# Tuning an antibody Fv against muconolactone delta-isomerase

The target is muconolactone delta-isomerase from Sphingomonadaceae: MDFMVEMEIGVPPDLDAETLADLTRRERERAVEIFEAGDFFQQVWVVPGQRSRIMICSAADAKELHETFQSLPAFPWCRFKVSPLIGQAPGAPICPVD

The starting Fv, numbered sequentially along each chain: VH: EVKLEESGGGLVQPGGSMKLSCAASGFTSSGYYMDWVRQSPEKGLEWVAEIRARNSNYAIHYAESVKGRFTVSRDDSKSSVYLQMNSLRAEDTGIYYCSGGRFVYWGQGTLVTVSA VL: QVVLTQSPGIMSASPGEKVTITCSASSSLDYMYWFQQKPGTSPKLWIYSTDYLRSGVPARFRGSGSGTSYSLTISRMEAEDAATYYCQQKESYPVTFGGGTKLEIK

Co-folded model of the target and the binder:
Amino acid sequence: MDFMVEMEIGVPPDLDAETLADLTRRERERAVEIFEAGDFFQQVWVVPGQRSRIMICSAADAKELHETFQSLPAFPWCRFKVSPLIGQAPGAPICPVD
Amino acid sequence: EVKLEESGGGLVQPGGSMKLSCAASGFTSSGYYMDWVRQSPEKGLEWVAEIRARNSNYAIHYAESVKGRFTVSRDDSKSSVYLQMNSLRAEDTGIYYCSGGRFVYWGQGTLVTVSA
Amino acid sequence: QVVLTQSPGIMSASPGEKVTITCSASSSLDYMYWFQQKPGTSPKLWIYSTDYLRSGVPARFRGSGSGTSYSLTISRMEAEDAATYYCQQKESYPVTFGGGTKLEIK
């Protein structure tokens, strides 16, 4: 299944520097693992000027999608808005009149 | 927690066939690319094959040295990957590793010896 | 095919000594990966995306480089760092590894 995901992150601004550096390192490592490991991240965009991402993700179901996001070290500070997607054949109408 | 476990290695004569298995546990492998890598004293680490996942239509890539002789496959319902090796040669001798998640996870390896 | 040439093939270092291992690519790459392997064990991903350390890798390790020239550096050699190190590229098929550098402790 494909999902459009909007993610925002808000890390507490008063985390000490060592804790923030460790979180950043662990988050990068896990994100790169997921990104390189297979088909989960189809496309990821940075939204300029925001601590956010817009993504197209692929997972077997919503449970796998959720568990994959839970595996990110920064998950407790992330908000995800998930929209399941249905594929449309080339040449089908863009504005569905029905 | 994550484990990859290879099996099926052993001694085989030149021209023979052998099938290696890799069982994955501690993670769902169905969305992951899976690779076979072999190691010998003469050639060091040598990538053998990769099978991709559903969204890449399970695309397969082989090293030129094994193309036409080796077949990689996967059974996601069993969290398993296989390497069918045919027309084996002495230069195919080595330790065969199963690797997952684009070389993040590695099994212990299984020894394949091709010798008359 | 992208050929990776590691140098040196074998080296020794005393404790506290700076170590540099190089990996030269036959064509330009965006990223290099490094693996550590000790006898009787499988390779471990050590440095990813050129310069990021895997979790559990000591901070004395550093990856650097771009284009066709990459390196792994240990700022101060320790006995536990004795191992064989392999560079790898995986952005172009076939995936290729360097020939390895065996690092020994004096």
């Amino acid at each position: 299944m494909d999902f459009m995901v909007e993610m925002e992150i808000g890390v507490p601004p008063d985390l000490d520097a060592e804790t923030l550096a460790d979180l950043t390192r662990r988050e990068r490592e896990r994100a790169v693992e997921i990104f390189e490991a297979g088909d989960f991240f189809q496309q990821v965009w940075v939204v300029p000027g925001q601590r956010s991402r817009i993504m197209i993700c692929s997972a077997a179901d919503a449970k796998e999608l959720h568990e994959t996001f839970q595996s990110l070290p920064a998950f407790p500070w992330c908000r995800f808005k998930v929209s399941p997607l249905i594929g449309q054949a080339p040449g089908a109408p863009i504005c569905p009149v029905d | 927690e994550v484990k990859l476990e290879e099996s099926g290695g052993g001694l085989v004569q030149p021209g023979g066939s052998m099938k290696l298995s890799c069982a994955a546990s501690g993670f769902t492998s169905s969305g992951y690319y899976m690779d076979w890598v072999r190691q010998s004293p003469e050639k060091g680490l040598e990538w053998v094959a990769e099978i991709r996942a559903r969204n890449s239509n399970y695309a397969i890539h082989y090293a030129e040295s094994v193309k036409g002789r080796f077949t990689v496959s996967r059974d996601d319902s069993k969290s398993s990957v296989y390497l069918q090796m045919n027309s084996l040669r002495a230069e195919d001798t080595g330790i065969y590793y199963c690797s997952g998640g684009r070389f993040v996870y590695w099994g212990q390896g299984t020894l394949v010896t091709v010798s008359a | 095919q992208v050929v990776l040439t590691q140098s040196p093939g074998i080296m020794s270092a005393s404790p506290g000594e700076k170590v540099t291992i190089t990996c030269s690519a036959s064509s330009s790459l965006d990223y290099m990966y490094w693996f550590q392997q000790k006898p009787g064990t499988s390779p471990k991903l050590w440095i990813y995306s050129t310069d990021y350390l895997r979790s559990g890798v000591p901070a004395r390790f550093r990856g650097s480089g771009s284009g066709t020239s990459y390196s792994l550096t240990i700022s101060r050699m320790e006995a536990e760092d004795a191992a064989t190190y392999y560079c790898q590229q995986k952005e172009s098929y076939p995936v290729t590894f360097g020939g390895g550098t065996k690092l020994e402790i004096k």

Every structure and outcome here is a computed prediction, and none rests on a binding measurement.

## 1. Heavy-chain S56G and light-chain R54A/K90R

Heavy-chain S56G with light-chain R54A/K90R underperforms the starting design by a wide margin in silico, so the start remains the reference, the best design so far.

In the reference, heavy-chain S56 hydrogen-bonds to target D39, light-chain R54 forms salt bridges with target E29 and E33, and light-chain K90 pairs with target E36. Glycine and alanine remove polar groups suited to these acids, while arginine keeps lysine's charge but changes its shape. The variant has no reliable docking arrangement, and the blame cannot be apportioned.

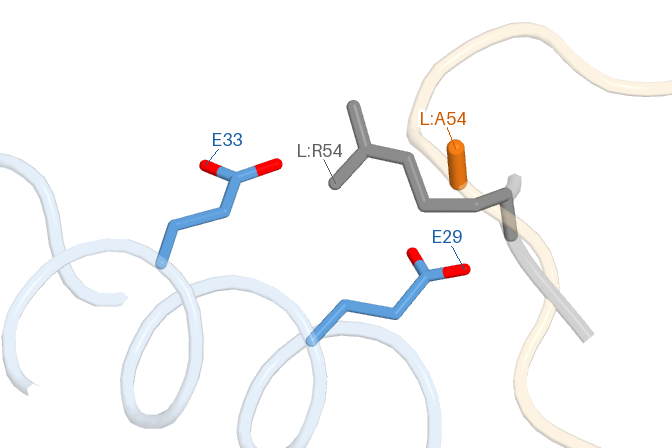
Light-chain R54A near target E29 and E33, with the old side chain gray, the new one orange and target residues blue. These views use one predicted model apiece and draw its polar contacts as dashes; a bond that most other predictions lack is treated as absent in the text.

## 2. Heavy-chain T28P/G31T/N55G

The heavy-chain variant T28P/G31T/N55G outperforms the reference in silico and replaces it.

Heavy-chain P28 rests against target E64, which threonine only grazed. Heavy-chain T31 keeps the backbone hydrogen bond to target D39 and adds contact with target F40. Heavy-chain G55 gives up asparagine's bonds to target Q42 and S58 but retains its backbone bond to D39. Nearby, heavy-chain S30 now bonds to target E64, and heavy-chain R54 to target S58 and the A59 backbone. Together, these gains may outweigh the losses.

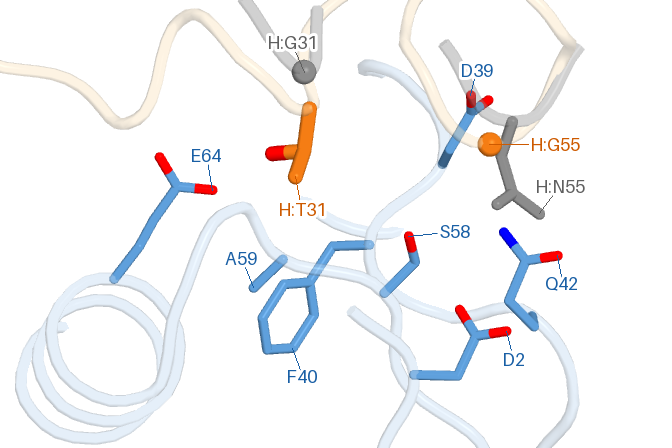
Heavy-chain G31T/N55G, with target residues including D39, F40, Q42 and S58.

## 3. Heavy-chain S30Y/R102T

With heavy-chain S30Y/R102T, the design underperforms severely in silico, and the reference stands.

Heavy-chain S30 bonded to target E64, and heavy-chain R102 lay against target E36 and A37. Tyrosine holds its hydroxyl much farther out than serine does, while threonine lacks arginine's reach and charge. Either could explain why the model finds no dependable complex.

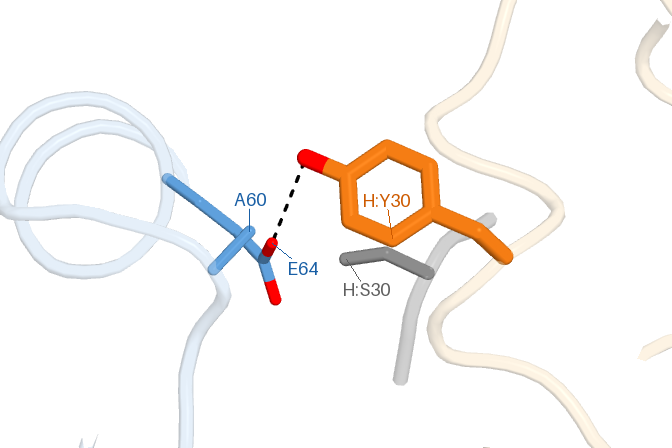
Heavy-chain S30Y beside target A60 and E64.

## 4. Heavy-chain T31N/S56F and light-chain K90Y

Combining heavy-chain T31N/S56F with light-chain K90Y underperforms badly in silico, and none of these mutations is kept.

Heavy-chain T31 contacted target D39 and F40. The other positions supplied a hydroxyl for target D39 and a positive charge for target E36, and both now carry bulky, neutral rings. That seems a poor match for carboxylates, though the placement is too uncertain to reveal new contacts.

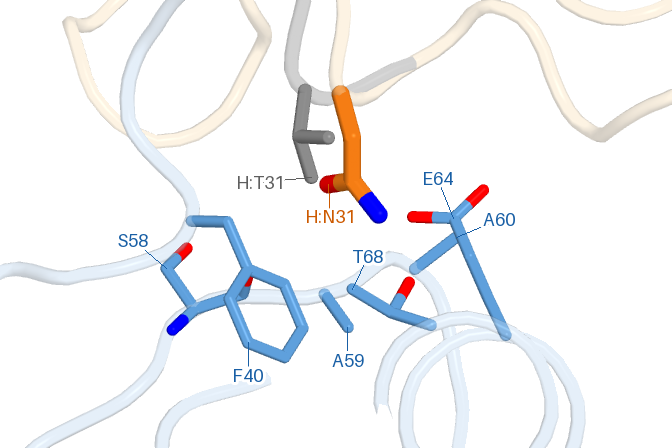
Heavy-chain T31N laid onto the earlier design's pose, near target F40, A60 and E64.

## 5. Heavy-chain R54K/G55N and light-chain R54A

Heavy-chain R54K/G55N plus light-chain R54A greatly underperforms in silico, leaving the reference unchanged.

No trustworthy complex emerges. Lysine may be unable to reproduce the bonds from heavy-chain R54 to target S58 and A59, and light-chain alanine cannot form salt bridges with target E29 and E33. Asparagine at heavy-chain 55, replacing the glycine that bonded to target D39, is a less obvious suspect because the starting design accommodated it.

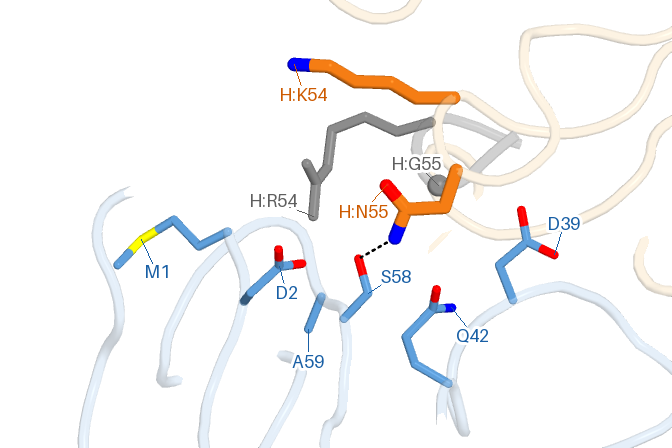
Heavy-chain R54K/G55N, with target residues including D39, Q42, S58 and A59.

## 6. Heavy-chain Y32F

On its own, heavy-chain Y32F underperforms in silico and is set aside.

The ring still meets target A37, but removing the hydroxyl eliminates a hydrogen bond to target R30. Light-chain R54 also loses its close contact with target E29. The hydroxyl therefore appears useful in this setting, where it has a partner.

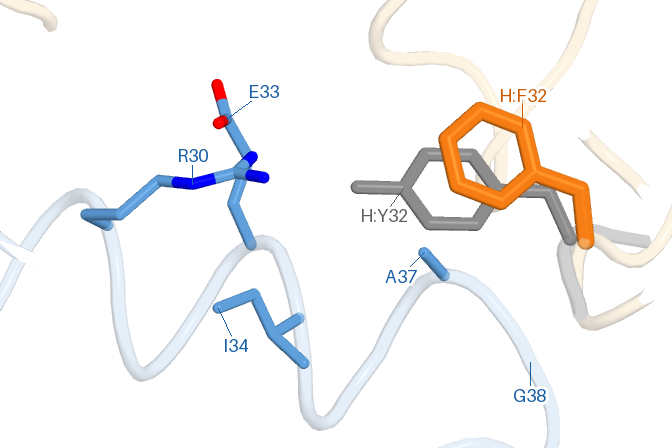
Heavy-chain Y32F, with target residues including R30 and A37.

## 7. Light-chain Y48W

The framework mutation light-chain Y48W underperforms in silico, so tyrosine stays.

Tryptophan preserves contact with target E29 and V32 and extends to E33. Elsewhere, however, heavy-chain Y32 loses its bond to target R30, heavy-chain R54 its bond to target S58, and heavy-chain Y105 its contact with target E33. The larger ring may shift the whole Fv, trading a local gain for scattered losses.

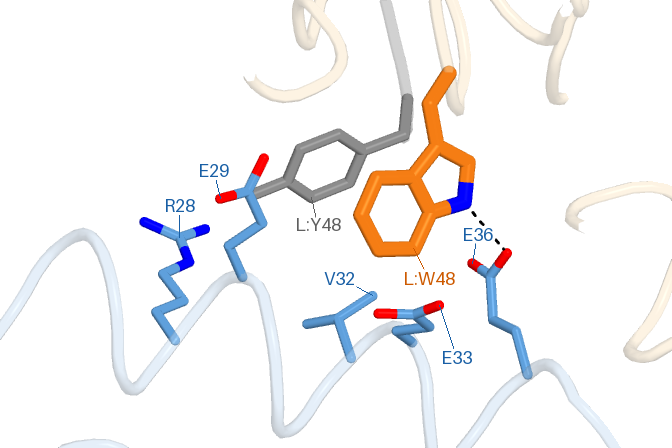
Light-chain Y48W by target E29, V32 and E33.

## 8. Heavy-chain S29F

Heavy-chain S29F outperforms in silico and becomes the reference.

Neither side chain touches the target consistently, so contacts do not explain the result. Antibodies often bury a hydrophobic residue here to support CDR-H1, the first heavy-chain binding loop, and phenylalanine may play that role.

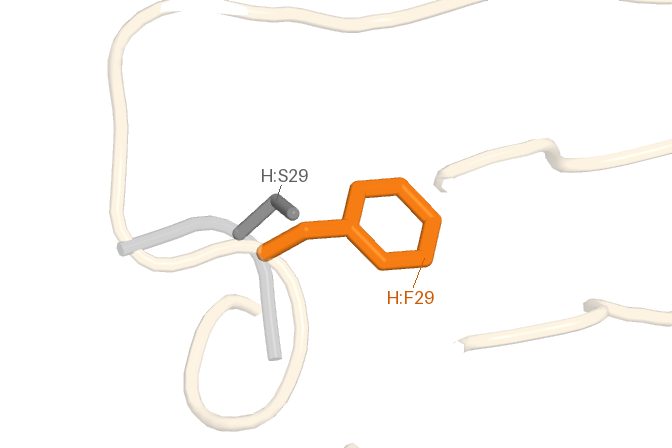
Heavy-chain S29F, with no target residue close enough to be drawn.

## 9. Heavy-chain Y32F/V104L and light-chain Y31T

Together, heavy-chain Y32F/V104L and light-chain Y31T outperform the reference in silico, and all are carried forward.

Heavy-chain F32 still meets target A37, and heavy-chain L104 meets target E33 as valine did. Light-chain 31 makes no steady contact before or after, and heavy-chain Y105 loses a hydrogen bond to target E33. These contacts leave the gain unexplained.

Notice the difference from variant 6: in the reference used here, heavy-chain Y32 was no longer bonding to target R30. Losing its hydroxyl may therefore cost less, or the accompanying mutations may compensate.

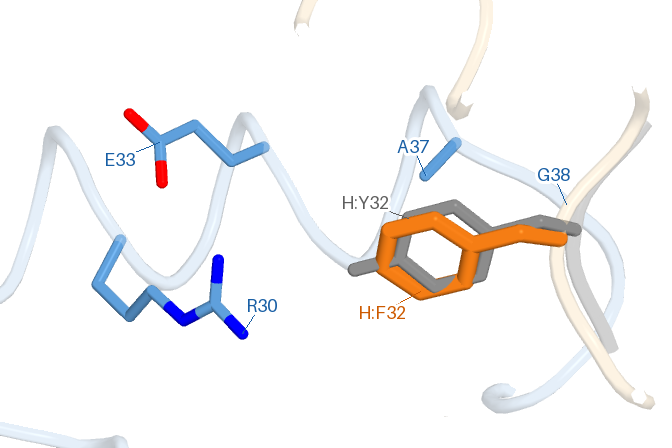
Heavy-chain Y32F near target R30, E33, A37 and G38.

## 10. Heavy-chain P28S and light-chain Y33Q/Y48G

Heavy-chain P28S with light-chain Y33Q/Y48G underperforms sharply in silico and is dropped.

Heavy-chain S28 keeps contact with target E64 and adds a bond to T68, while light-chain Y52 gains contact with target E29. But the replaced light-chain tyrosines had engaged the target helix, Y33 at E36 and Y48 at E29 and V32, and neither replacement makes steady contact. Light-chain S55 also loses bonds to target R25 and E29. The reduced coverage of this helix probably dominates.

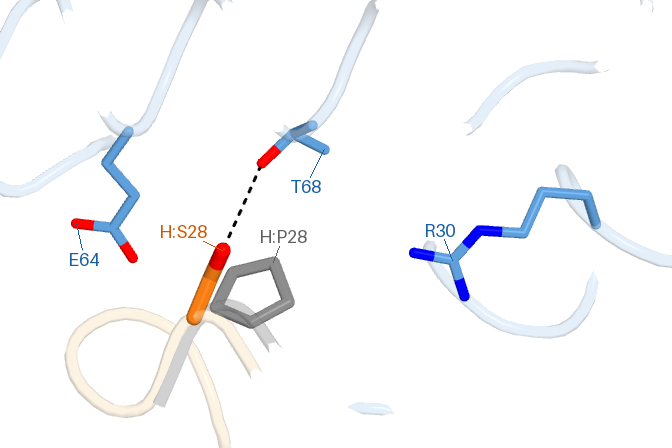
Heavy-chain P28S with target R30, E64 and T68.

## 11. Heavy-chain Y33A

The single mutation heavy-chain Y33A underperforms drastically in silico, and the reference keeps its tyrosine.

That residue lay against target G38 and D39 while its backbone bonded to the backbone of target A37. Alanine could in principle make the same bond, yet no credible complex is predicted. The ring itself thus seems important, perhaps because it covers the target loop and positions the backbone.

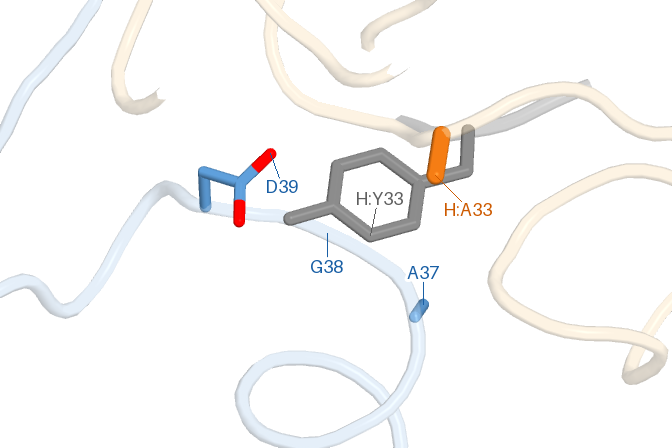
Heavy-chain Y33A beside target A37, G38 and D39.

## 12. Heavy-chain F29W/G101R and light-chain K90R

In silico, heavy-chain F29W/G101R with light-chain K90R underperforms by a large margin, so the reference holds.

Heavy-chain F29 only brushed target E64, and heavy-chain G101 only skimmed target E36 and A37. Enlarging them could crowd the loops or the interface. Light-chain K90R also alters the salt-bridge partner of target E36. Without a reliable docked structure, these possibilities cannot be separated.

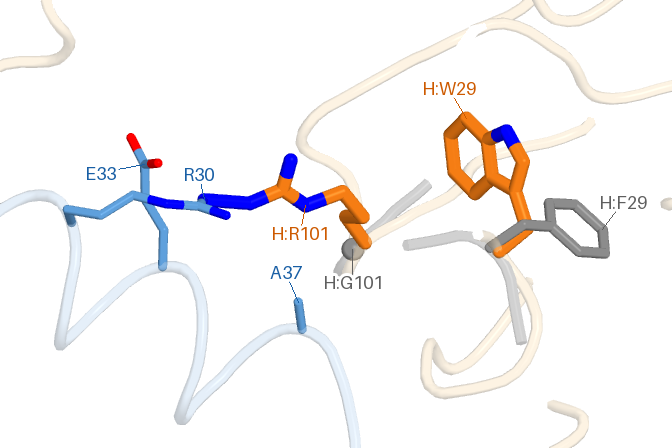
Heavy-chain F29W/G101R with target R30, E33 and A37.

## 13. Heavy-chain S56L and light-chain Y33D/Y52F

Heavy-chain S56L with light-chain Y33D/Y52F underperforms heavily in silico and is not adopted.

Heavy-chain L56 retains the backbone bond to target D39 but loses the side-chain bond. Light-chain D33 puts a negative charge beside target E36, where tyrosine offered a hydrogen bond and a contact surface. Light-chain F52 meets target R28 as before. Charge repulsion and the missing bonds are the likeliest causes.

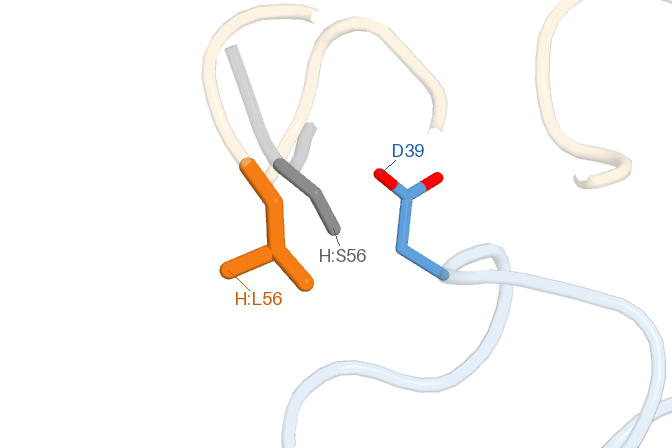
Heavy-chain S56L next to target D39.

## 14. Heavy-chain T31S/G55I

The heavy-chain pair T31S/G55I outperforms in silico, giving a new reference.

Heavy-chain S31 preserves threonine's contacts with target D39 and F40. Heavy-chain I55 exchanges glycine's backbone bond to D39 for contact across target D39, Q42 and S58, a reminder that polar residues also offer surfaces to lean on. Heavy-chain P28 now reaches target T68, heavy-chain S30 meets target A60, and heavy-chain Y33 bonds to target D39. A closer overall fit is plausible, though neither mutation is isolated.

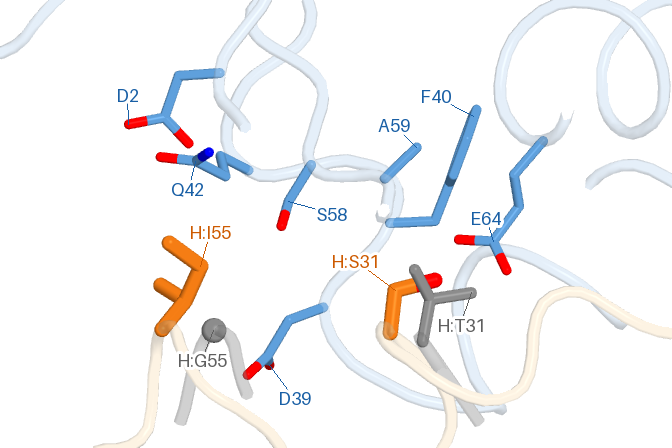
Heavy-chain T31S/G55I, with target residues including D39, F40, Q42 and S58.

## 15. Heavy-chain Y33M and light-chain R54N

Heavy-chain Y33M with light-chain R54N underperforms markedly in silico, and the reference is retained.

The model cannot place this variant with confidence. Methionine lacks both the ring that covered target G38 and D39 and the hydroxyl that bonded to D39. Light-chain R54 was by now only marginally in contact with target E29 and E33. This, along with variant 11, points toward the lost tyrosine as the main cause.

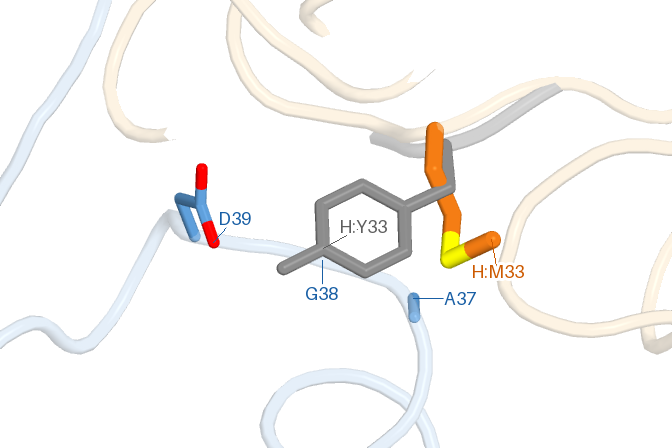
Heavy-chain Y33M laid onto the earlier design's pose, by target A37, G38 and D39.

## The final design and what the target favors

Variant 14 is the best overall. It far outperforms the start in silico, with a confidently predicted interface, and carries heavy-chain T28P/S29F/G31S/Y32F/N55I/V104L and light-chain Y31T.

Its sequence: VH: EVKLEESGGGLVQPGGSMKLSCAASGFPFSSFYMDWVRQSPEKGLEWVAEIRARISNYAIHYAESVKGRFTVSRDDSKSSVYLQMNSLRAEDTGIYYCSGGRFLYWGQGTLVTVSA VL: QVVLTQSPGIMSASPGEKVTITCSASSSLDTMYWFQQKPGTSPKLWIYSTDYLRSGVPARFRGSGSGTSYSLTISRMEAEDAATYYCQQKESYPVTFGGGTKLEIK

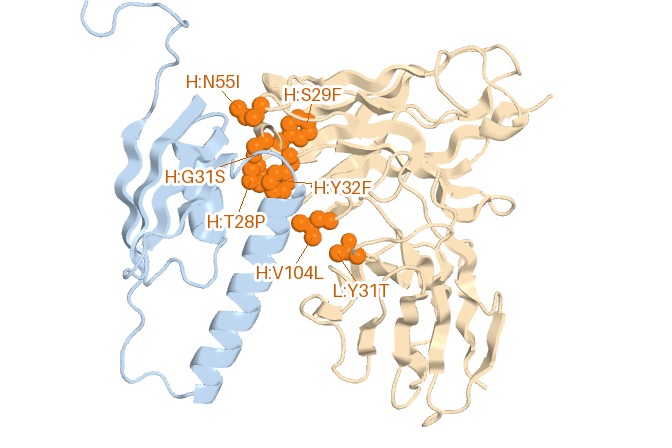
The whole final complex, with the target pale blue, the binder pale orange and side chains that differ from the start as orange spheres.

The predictions favor a heavy chain fitted closely around target A37 to F40. Tyrosine at heavy-chain 33 has the clearest support. Around it, the favored heavy chain has a small residue at 31, a ring at 32, isoleucine at 55 and serine at 56 to bond with target D39. Heavy-chain R54 reaches target M1, D2 and S58, while heavy-chain P28 and S30 engage target E64. Phenylalanine at heavy-chain 29 seems to help indirectly.

Along the target helix from R25 to A37, the models favor rings and partners for the glutamates. Light-chain Y33 and K90 and heavy-chain R102 meet target E36, light-chain Y48 and S55 meet target E29, and heavy-chain L104 meets target E33.

The predictions argue against removing the ring at heavy-chain 33 or enlarging light-chain Y48 to tryptophan. Less certainly, since these mutations came in groups, they disfavor stripping the light-chain tyrosines from the helix, placing an acid beside target E36, and putting bulky side chains at heavy-chain 30, 56 or 101.